Client: Which surface of the target does this binder cover?

Consultant: The target is a DUF952 domain-containing protein from Actinomycetes. The binder, a nanobody, covers a patch where helices, loops and a strand meet, mainly through its CDR2 loop. All structures and outcomes here are computed predictions, not measurements, and may not reflect real binding.

Client: Here is the target: MIYHLAEPADWEQAHDSGAYDSSTRGIRLEQQGFIHACKDHDQLKRVAQTIYADKPQLLLLTMDEEKLEAAGLEVRYEPGDSRDPNSEVFPHIYGGAIPLDLIECERYQA

And the starting nanobody, numbered sequentially rather than by an antibody scheme: QVQLVESGGGLVQAGGSLRLSCAASGSSSSLKAVGWYRQAPGKQRELVAAIYGDLFTFYADSVKGRFTLSRDNAKNTVYLQMNSLKPEDTAVYYCNVLPSGEYWGQGTQVTVSS

Computed backbone of the complex, before any changes:
């Protein structure tokens, strides 16, 4: 399982289109080329505290890597800072927007 | 209330380098997620690079490999190192929090001569 923190507005927009295409706060899939994710709850918590500290309401999106791959998306584990190969490694989801039926959504509990 | 102040712009030859600084005035908690934007005359402001704490970064394709973000937590400052500058990098550069608020600073002019 891999995880993603979503703003409610981005999740609502995904219902209109049938697929989720936000990469991280302030950056869309088309700008980044992939959707940013977290490998575990420890990494997820640090992302929430670092870039979403000012947001009281977030959604936790949970995805199965095997189901993503079966749907034609690719999960790559890559450094978070492309200019620093020693930076922390994050899962990145390539191949396009994620169909909603591959995503389990719940309220994020910090 | 946090305000971000840009500095370090100037006139430079193509192929040259500049380092821009983004410093917070006021609260020390404001520099977790910072983006650098640029606006050339007659164009929309565009995000060119972003740094999210010590976790990850973003670079637009047009600057990837030439620009590098870093931060100095002791100085509460984010730096944009710009190398191999091209005339098309000529713009006013702004930093802001991510997602950007309504406030924008004066920016810092970068002019790259051919």
């Amino acid at each position: 399982m891999i995880y993603h923190l979503a703003e409610p507005a981005d999740w609502e927009q995904a219902h209109d289109s049938g697929a989720y295409d936000s990469s991280t706060r302030g950056i869309r899939l088309e700008q980044q080329g992939f959707i940013h994710a977290c490998k575990d709850h420890d990494q997820l918590k640090r992302v929430a505290q670092t870039i979403y500290a000012d947001k009281p309401q977030l959604l936790l999106l949970t995805m199965d890597e095997e189901k993503l791959e079966a749907a034609g998306l690719e999960v790559r584990y890559e450094p978070g800072d492309s200019r620093d190969p020693n930076s922390e490694v994050f899962p990145h989801i390539y191949g396009g927007a994620i169909p909603l039926d591959l995503i389990e959504c719940e309220r994020y509990q910090a | 209330q946090v305000q971000l102040v840009e500095s370090g712009g100037g006139l430079v030859q193509a192929g040259g380098s500049l380092r821009l600084s983004c410093a917070a005035s006021g609260s020390s908690s404001s520099l977790k997620a910072v983006g650098w934007y640029r606006q050339a005359p007659g164009k929309q402001r565009e995000l060119v690079a972003a740094i999210y704490g010590d976790l990850f970064t973003f670079y637009a394709d047009s600057v990837k490999g030439r620009f590098t973000l870093s931060r100095d937590n002791a100085k509460n400052t984010v730096y944009l190192q710009m190398n191999s500058l091209k005339p098309e990098d000529t713009a006013v550069y702004y930093c802001n929090v991510l997602p950007s608020g309504e406030y924008w600073g004066q920016g810092t002019q970068v002019t790259v001569s051919s």

That is the initial baseline, and every mutation is on the binder. In CDR2, Phe56 touches the target's Thr24, His36, Gly80 and Phe90; in CDR3, Pro99 touches target Arg25. Rate F56Y with P99W as positive, negative or null for affinity.

Consultant: Strongly negative, most likely. No reliable binding arrangement emerges, so there are no contacts to interpret. The added hydroxyl or the bulky tryptophan may fit poorly.

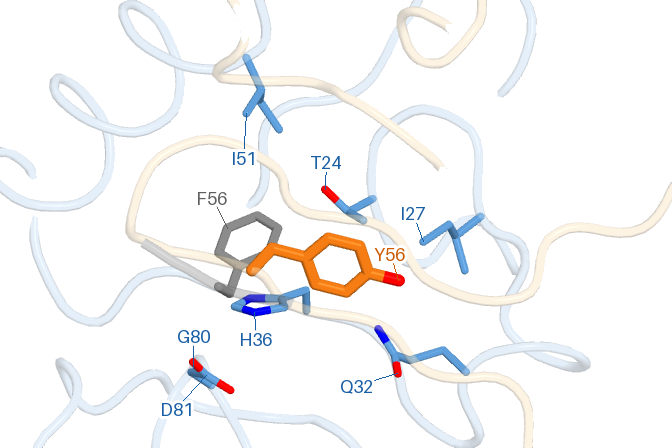
F56Y laid onto the earlier pose near target Thr24, His36 and Gly80, with the old side chain gray, the new one orange and target residues blue. Throughout, dashed lines are the polar contacts of just the one model drawn; some don't hold up in repeat predictions, and the text doesn't count them.

Client: Ala33 in CDR1 has no regular partner, while Leu55 in CDR2 meets target Val47, Thr50 and Phe90. Would A33W with L55Y be a gain or a loss?

Consultant: A large predicted loss. The binder's placement again becomes uncertain. Both side chains grow, so crowding is possible, but neither can be singled out.

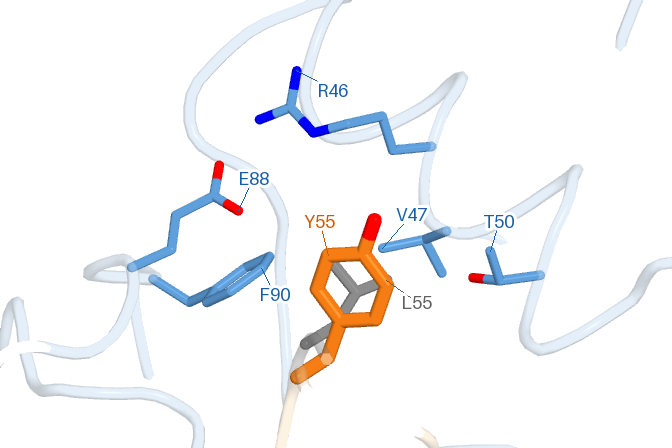
L55Y near target Val47, Thr50 and Phe90.

Client: Leu98 in CDR3 makes a backbone hydrogen bond to target Arg25, which Pro99 also touches. How would L98F with P99L change the interaction?

Consultant: It would be expected to weaken it greatly. The binder docks differently, with Phe98 against target Arg46 and Gln49 and Leu99 unengaged. The altered loop apparently no longer suits the Arg25 region.

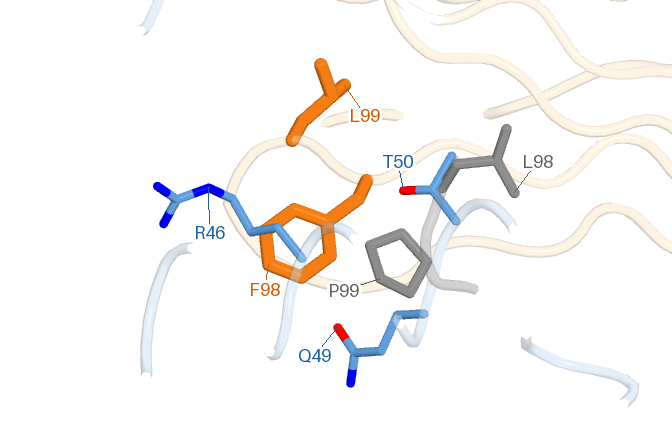
L98F and P99L near target Arg46, Gln49 and Thr50, with the old binder laid onto the new pose.

Client: Tyr52 in CDR2 contacts target Thr24, Ile27 and Ile51 and hydrogen-bonds to the Arg25 backbone. Phe56 lies between target Thr24, His36, Gly80 and Phe90. How do you rate Y52F with F56W?

Consultant: Positive, most likely, and this becomes the baseline. Phe52 gives up the hydrogen bond but keeps those neighbors, though Pro99 leaves Arg25. Trp56 adds target Val47 and Ile51 and a hydrogen bond to Thr24. Its larger ring system plausibly fills the pocket better while supplying an NH donor, although the two mutations aren't separated.

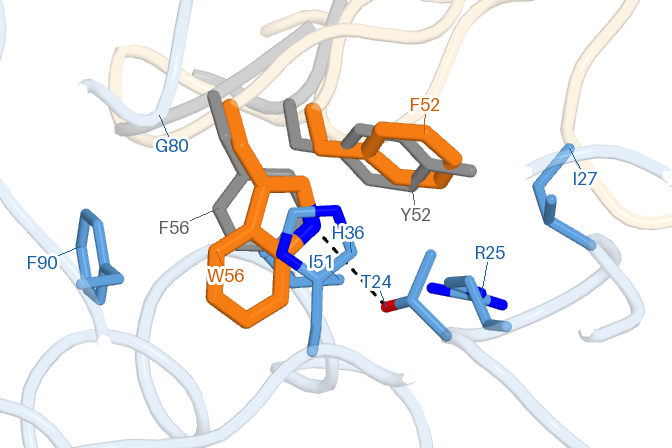
F56W and Y52F among target Thr24, Arg25, His36, Ile51 and Phe90.

Client: Lys32 in CDR1 and Asp54 in CDR2 only graze the target around Thr50. Leu55 now meets target Val47, Thr50, Ile51 and Phe90. Are K32N, D54N and L55F together a gain or a loss?

Consultant: A predicted gain, and all three carry forward. Asn32 hydrogen-bonds to the Thr50 backbone and touches Ile51, while Asn54 remains peripheral. Phe55 keeps leucine's partners and adds target Arg46. A short amide and a broad ring seem to suit this helical face, but the credit is shared.

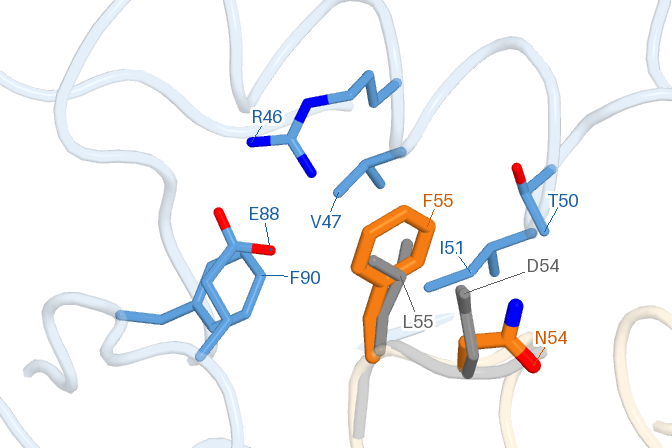
L55F and D54N near target Arg46, Val47, Thr50 and Phe90.

Client: Asn54 brushes target Thr50, and Trp56 fills its pocket, bonded to target Thr24. What would N54D with W56F do to the interaction?

Consultant: Weaken it sharply, by prediction. Asp54 loses its light contact, and Phe56 loses both the hydrogen bond and target Gly80. That fits a role for tryptophan's size and donor, though the restored negative charge could also matter.

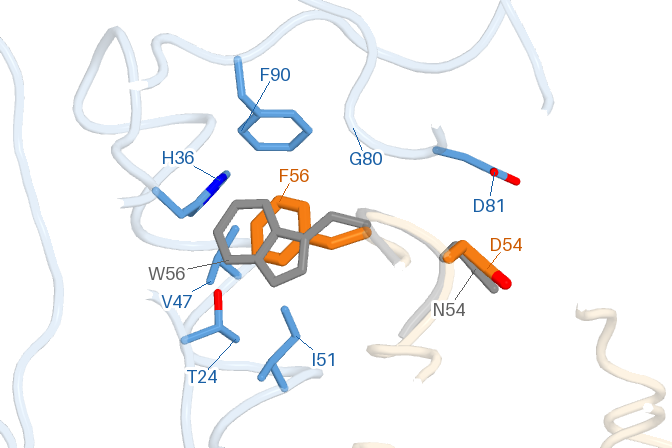
W56F and N54D near target Thr24, His36 and Gly80.

Client: Ser29 in CDR1 has no stable contact, Phe55 spans the target's Arg46 to Ile51 helix and Phe90, and Pro99 now touches target Gly26. Rate S29N, F55R and P99D.

Consultant: Very negative, most likely. Asn29 stays free, and Arg55 swaps the hydrophobic patch for a salt bridge with target Asp84. Asp99 bonds to the Gly26 backbone and touches Arg25, but sits near the like-charged target Glu7. Trp56 loses Thr24, and binder Thr57 loses its backbone bond to Gly80. The new polar contacts seem poor compensation.

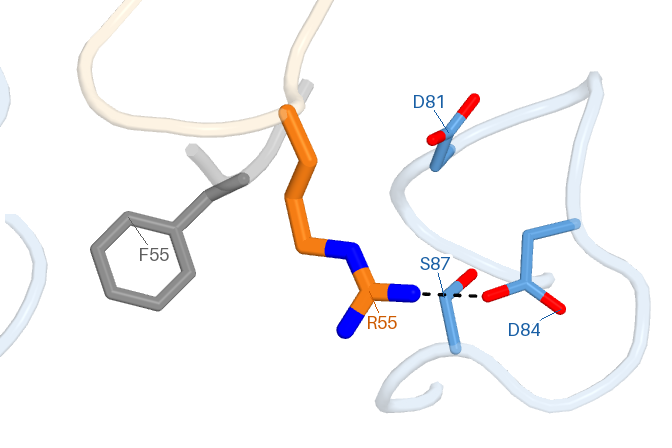
F55R near target Asp81, Asp84 and Ser87, with the old binder laid onto the new pose.

Client: Phe52 rests against target Thr24, Arg25, Ile27 and Ile51, Phe55 against the helix and Phe90, and Trp56 in its pocket. Would reverting them with F52Y, F55L and W56F be a gain or a loss?

Consultant: A predicted loss. Tyr52 regains its bond to the Arg25 backbone, but Leu55 loses target Arg46 and Phe90, and Phe56 loses Val47 and the Thr24 bond. Binder Leu47 replaces Leu98 against target Ile27. Thinner packing probably outweighs the recovered bond.

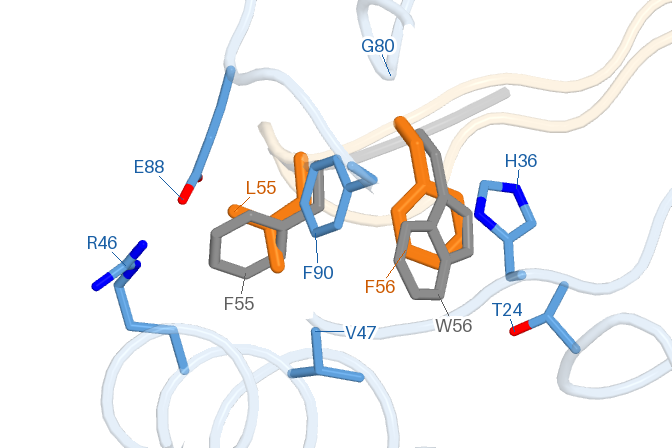
W56F and F55L near target Thr24, Arg46, Val47 and Phe90.

Client: Phe52 bridges target Ile51 and the Thr24 loop. Leu98 bonds to Arg25 and touches Gly26 and Ile27 in that loop. How would F52T with L98Y change things?

Consultant: The predicted interaction is far weaker, with no dependable docking. Threonine may leave a gap, or tyrosine may crowd the loop.

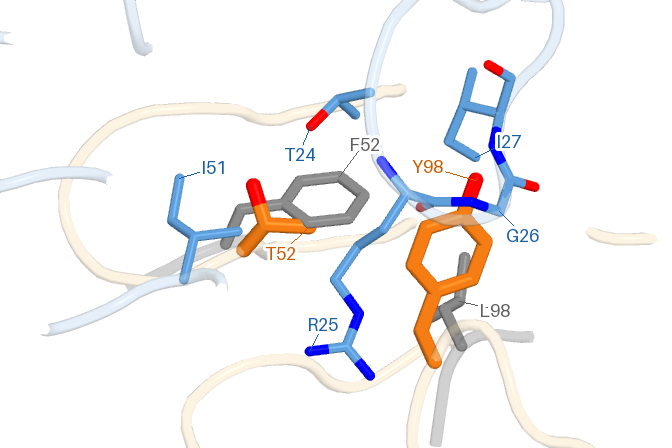
L98Y and F52T laid onto the earlier pose near target Arg25, Gly26, Ile27 and Ile51.

Client: Ser29 is still unengaged, and Leu98 still lies along target Arg25, Gly26 and Ile27. Your rating for S29T with L98I?

Consultant: Positive, most likely, and both join the baseline. Thr29 finds no partner, while Ile98 keeps the Arg25 bond and Gly26 but drops Ile27. The contacts don't explain the improvement. Both new side chains branch close to the backbone, which might steady their loops.

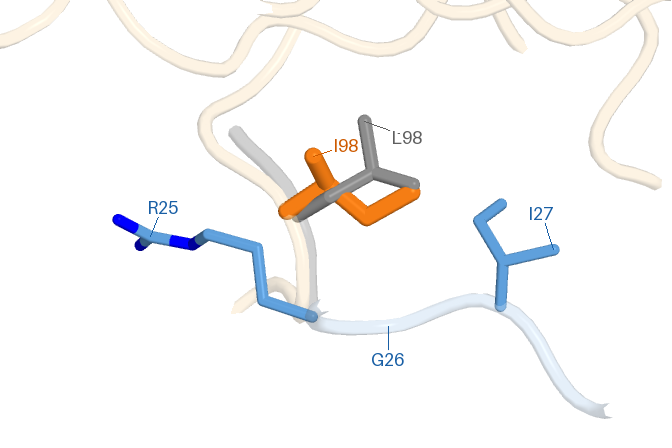
L98I beside target Arg25, Gly26 and Ile27.

Client: Asn32 bonds to the backbone of target Thr50, and Phe52 sits between target Ile51 and the Thr24 loop. Gain or loss for N32E with F52W?

Consultant: A heavy loss is predicted, with the binder repositioned. Glu32 moves to target Gly80, Ser87 and Glu88, bonding to the Glu88 backbone despite their like charges. Trp52 takes over much of the pocket Trp56 occupies in the baseline, suggesting that the extra bulk may favor a competing arrangement.

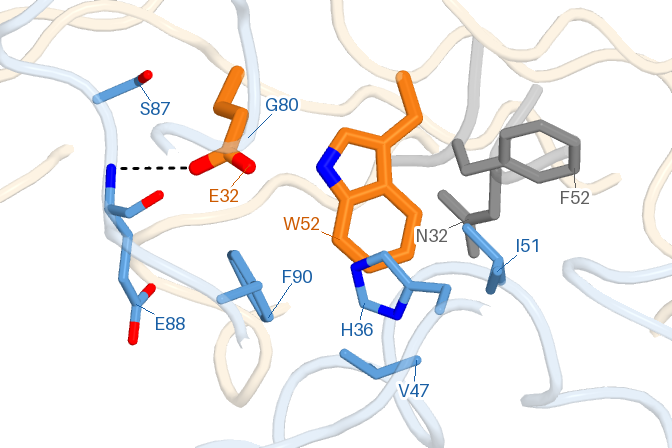
F52W and N32E near target His36, Val47, Glu88 and Phe90.

Client: Trp56 bonds to target Thr24 within its pocket, and Ile98 holds target Arg25 and Gly26. How would W56F with I98L affect the interaction?

Consultant: It should weaken it greatly, according to the prediction. Phe56 loses Thr24 and Gly80, while Leu98 keeps only the Arg25 bond. An underfilled pocket is again a plausible cause, though both mutations shed contacts.

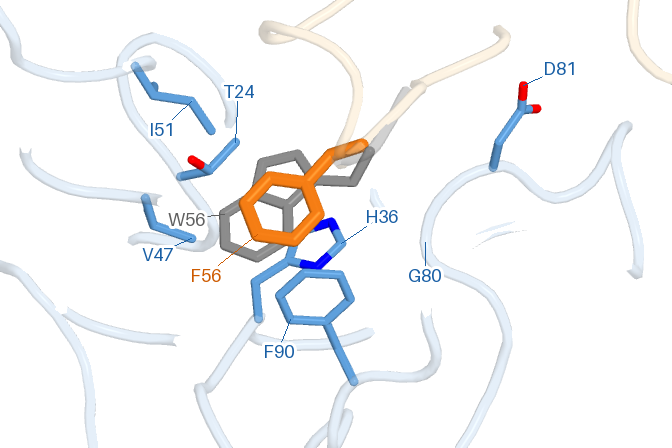
W56F near target Thr24, His36, Gly80 and Phe90.

Client: Phe55 and Trp56 share target Val47, Ile51 and Phe90, and Ile98 bonds to target Arg25. Rate F55L, W56F and I98P.

Consultant: Strongly negative, most likely. The binder settles differently: Leu55 goes to target Gln32 and Phe34, Phe56 to Thr24, Ile27 and Ile51, and Pro98 to Thr50. Proline has no backbone NH and restricts the loop, which, with two smaller side chains in CDR2, may undo the original fit.

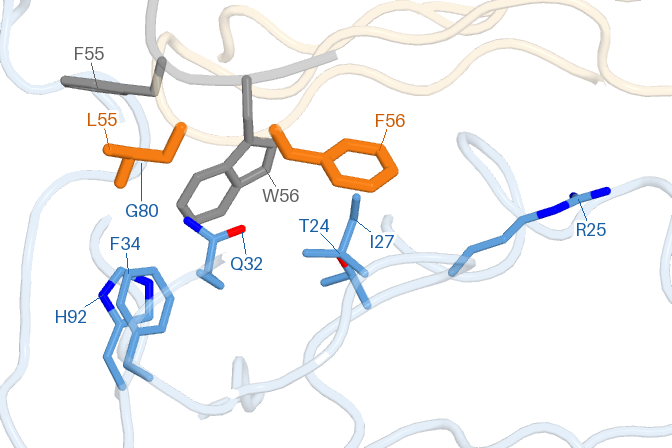
W56F and F55L near target Thr24, Ile27, Gln32 and Phe34, with the old binder laid onto the new pose.

Client: Phe52 covers target Thr24, Arg25, Ile27 and Ile51, and Phe55 covers the helix and Phe90. Is F52I with F55M a gain or a loss?

Consultant: A large predicted loss. Ile52 retains only Ile51. Met55 loses target Arg46 and Thr50, though it gains a backbone bond to Asp81, and Trp56 loses its Thr24 bond. Hydrophobicity alone seems insufficient without the breadth of the rings.

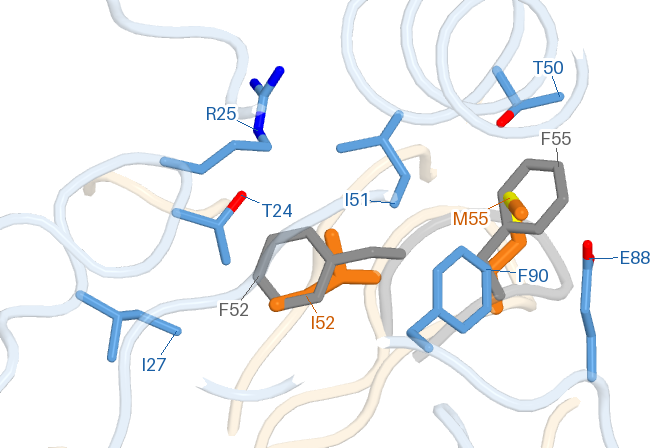
F55M and F52I near target Thr24, Ile27, Thr50, Ile51 and Phe90.

Client: Phe52 has those same partners, and Tyr59 in CDR2 leans on target Arg83. What would F52L with Y59V do?

Consultant: Weaken the predicted interaction considerably. Leu52 reaches only Ile51, and Val59 disengages. Binder Thr68, in the framework, loses its bond to Arg83, and Trp56 its bond to Thr24. New bonds to the backbone of target Asp81 and Ser82 apparently can't replace the lost ring contacts.

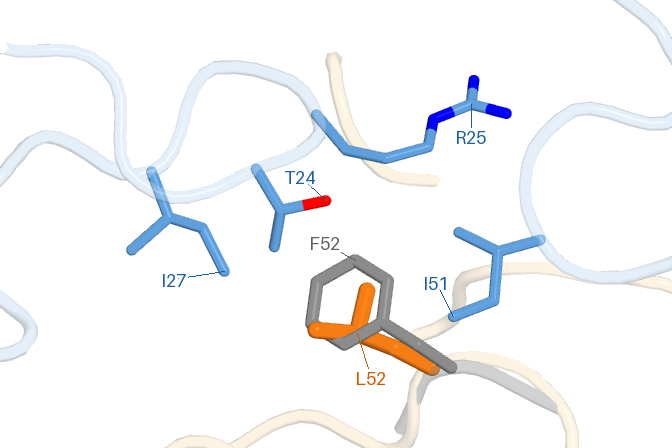
F52L near target Thr24, Arg25, Ile27 and Ile51.

Client: Thr57 in CDR2 bonds to the target's Gly80 backbone and Asp81, with Phe55 on the helix and Tyr59 against target Arg83. Rate F55L, T57E and Y59V.

Consultant: Very negative, most likely. The binder shifts, Leu55 keeps only target Val47 and Ile51, Val59 loses contact, and Trp56 loses its Thr24 bond. Glu57 forfeits both hydrogen bonds and lies beside Asp81, so repulsion probably compounds the reduced packing.

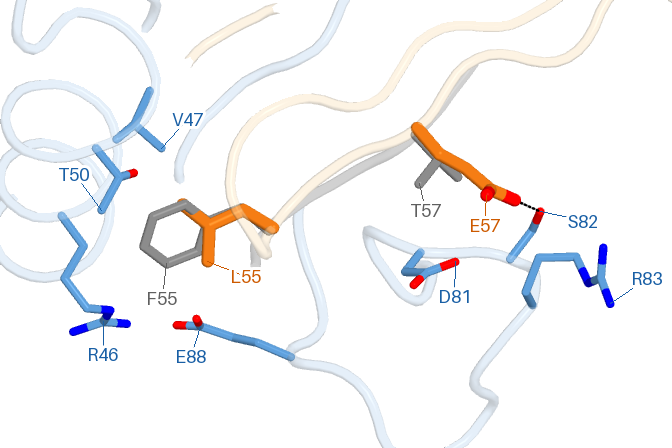
F55L and T57E near target Val47, Thr50, Asp81 and Arg83.

Client: Asn32 bonds to target Thr50, and Phe52 links target Ile51 with the Thr24 loop. Would N32R with F52L be a gain or a loss?

Consultant: A major loss, as modelled. Arg32 merely skims target Thr50 and Ala53, Leu52 loses Ile27, and the bond from Trp56 to Thr24 goes, despite new bonds to the Asp81 and Ser82 backbone. Arginine may be too long to copy asparagine, and leucine may position CDR2 less well.

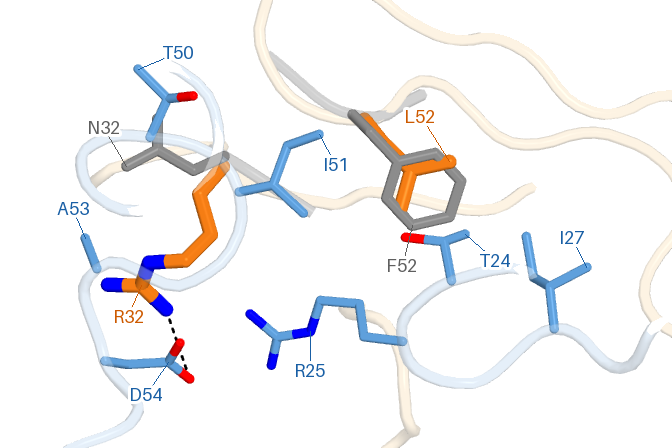
F52L and N32R near target Thr24, Ile27, Thr50 and Ala53.

Client: Trp56 occupies the pocket between target Thr24, His36 and Phe90, and Tyr59 meets target Arg83. How would W56L with Y59Q change the interaction?

Consultant: It is predicted to weaken it severely, leaving no trustworthy placement. Removing both aromatic side chains probably sacrifices too much contact surface.

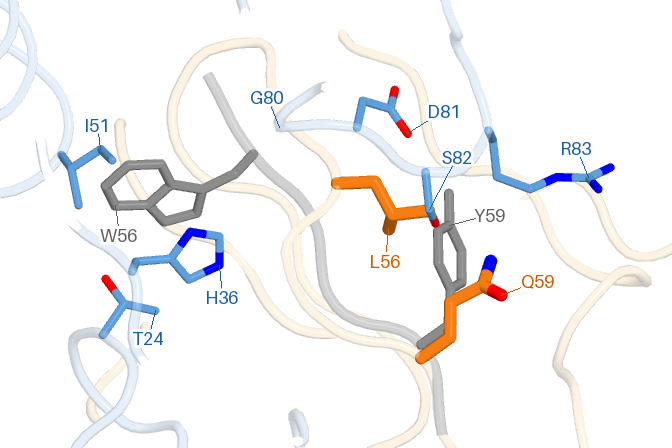
W56L and Y59Q laid onto the earlier pose near target Thr24, His36 and Arg83.

Client: Thr57 bonds to target Gly80 and Asp81, and Tyr59 rests on target Arg83. Rate T57K with Y59W.

Consultant: Strongly negative, most likely. Lys57 forms a salt bridge with Asp81 but loses the Gly80 bond. Trp59 stays on Arg83, which now bonds to the backbone of binder Phe67 instead of Thr68, and Trp56 loses its Thr24 bond. With either charge at position 57 faring badly, threonine's compact shape may matter more, though neither is tested alone.

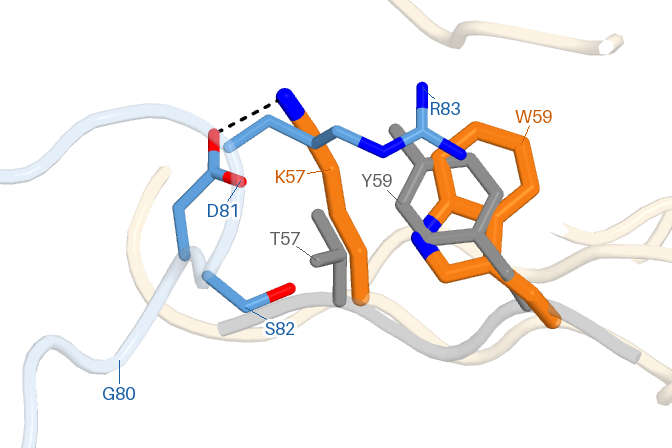
T57K and Y59W beside target Gly80, Asp81, Ser82 and Arg83.

Client: Which design is best overall?

Consultant: The one carrying S29T, K32N, Y52F, D54N, L55F, F56W and L98I. It has a confidently modelled interface and is predicted to bind far better than the start: QVQLVESGGGLVQAGGSLRLSCAASGSSTSLNAVGWYRQAPGKQRELVAAIFGNFWTFYADSVKGRFTLSRDNAKNTVYLQMNSLKPEDTAVYYCNVIPSGEYWGQGTQVTVSS

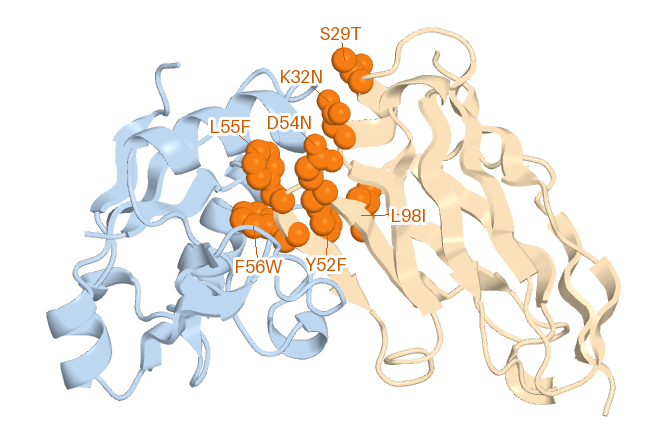
The whole final complex, with the target pale blue, the binder pale orange and side chains that differ from the start as orange spheres.

Client: So what does this target want from a binder?

Consultant: The predictions favor an aromatic core in CDR2: Phe52 between target Ile51 and the Thr24 loop, Phe55 across the Val47 helix and Phe90, and Trp56 filling the His36 pocket while bonding to Thr24. Around it, they favor short, neutral hydrogen-bonding residues, with Asn32 at target Thr50 and Thr57 at Gly80 and Asp81. The edges are held by Phe58 against target Ile27, Gln31 and Gln32, Tyr59 and Thr68 against Arg83, and Ile98 and Pro99 along Arg25 and Gly26.

Because the mutations come in groups, the warnings are inferences. The predictions argue against shrinking the core rings, enlarging position 52 to tryptophan, putting aromatics at 98 or 99, and placing charges at 32, 55 or 57, even where a salt bridge can form.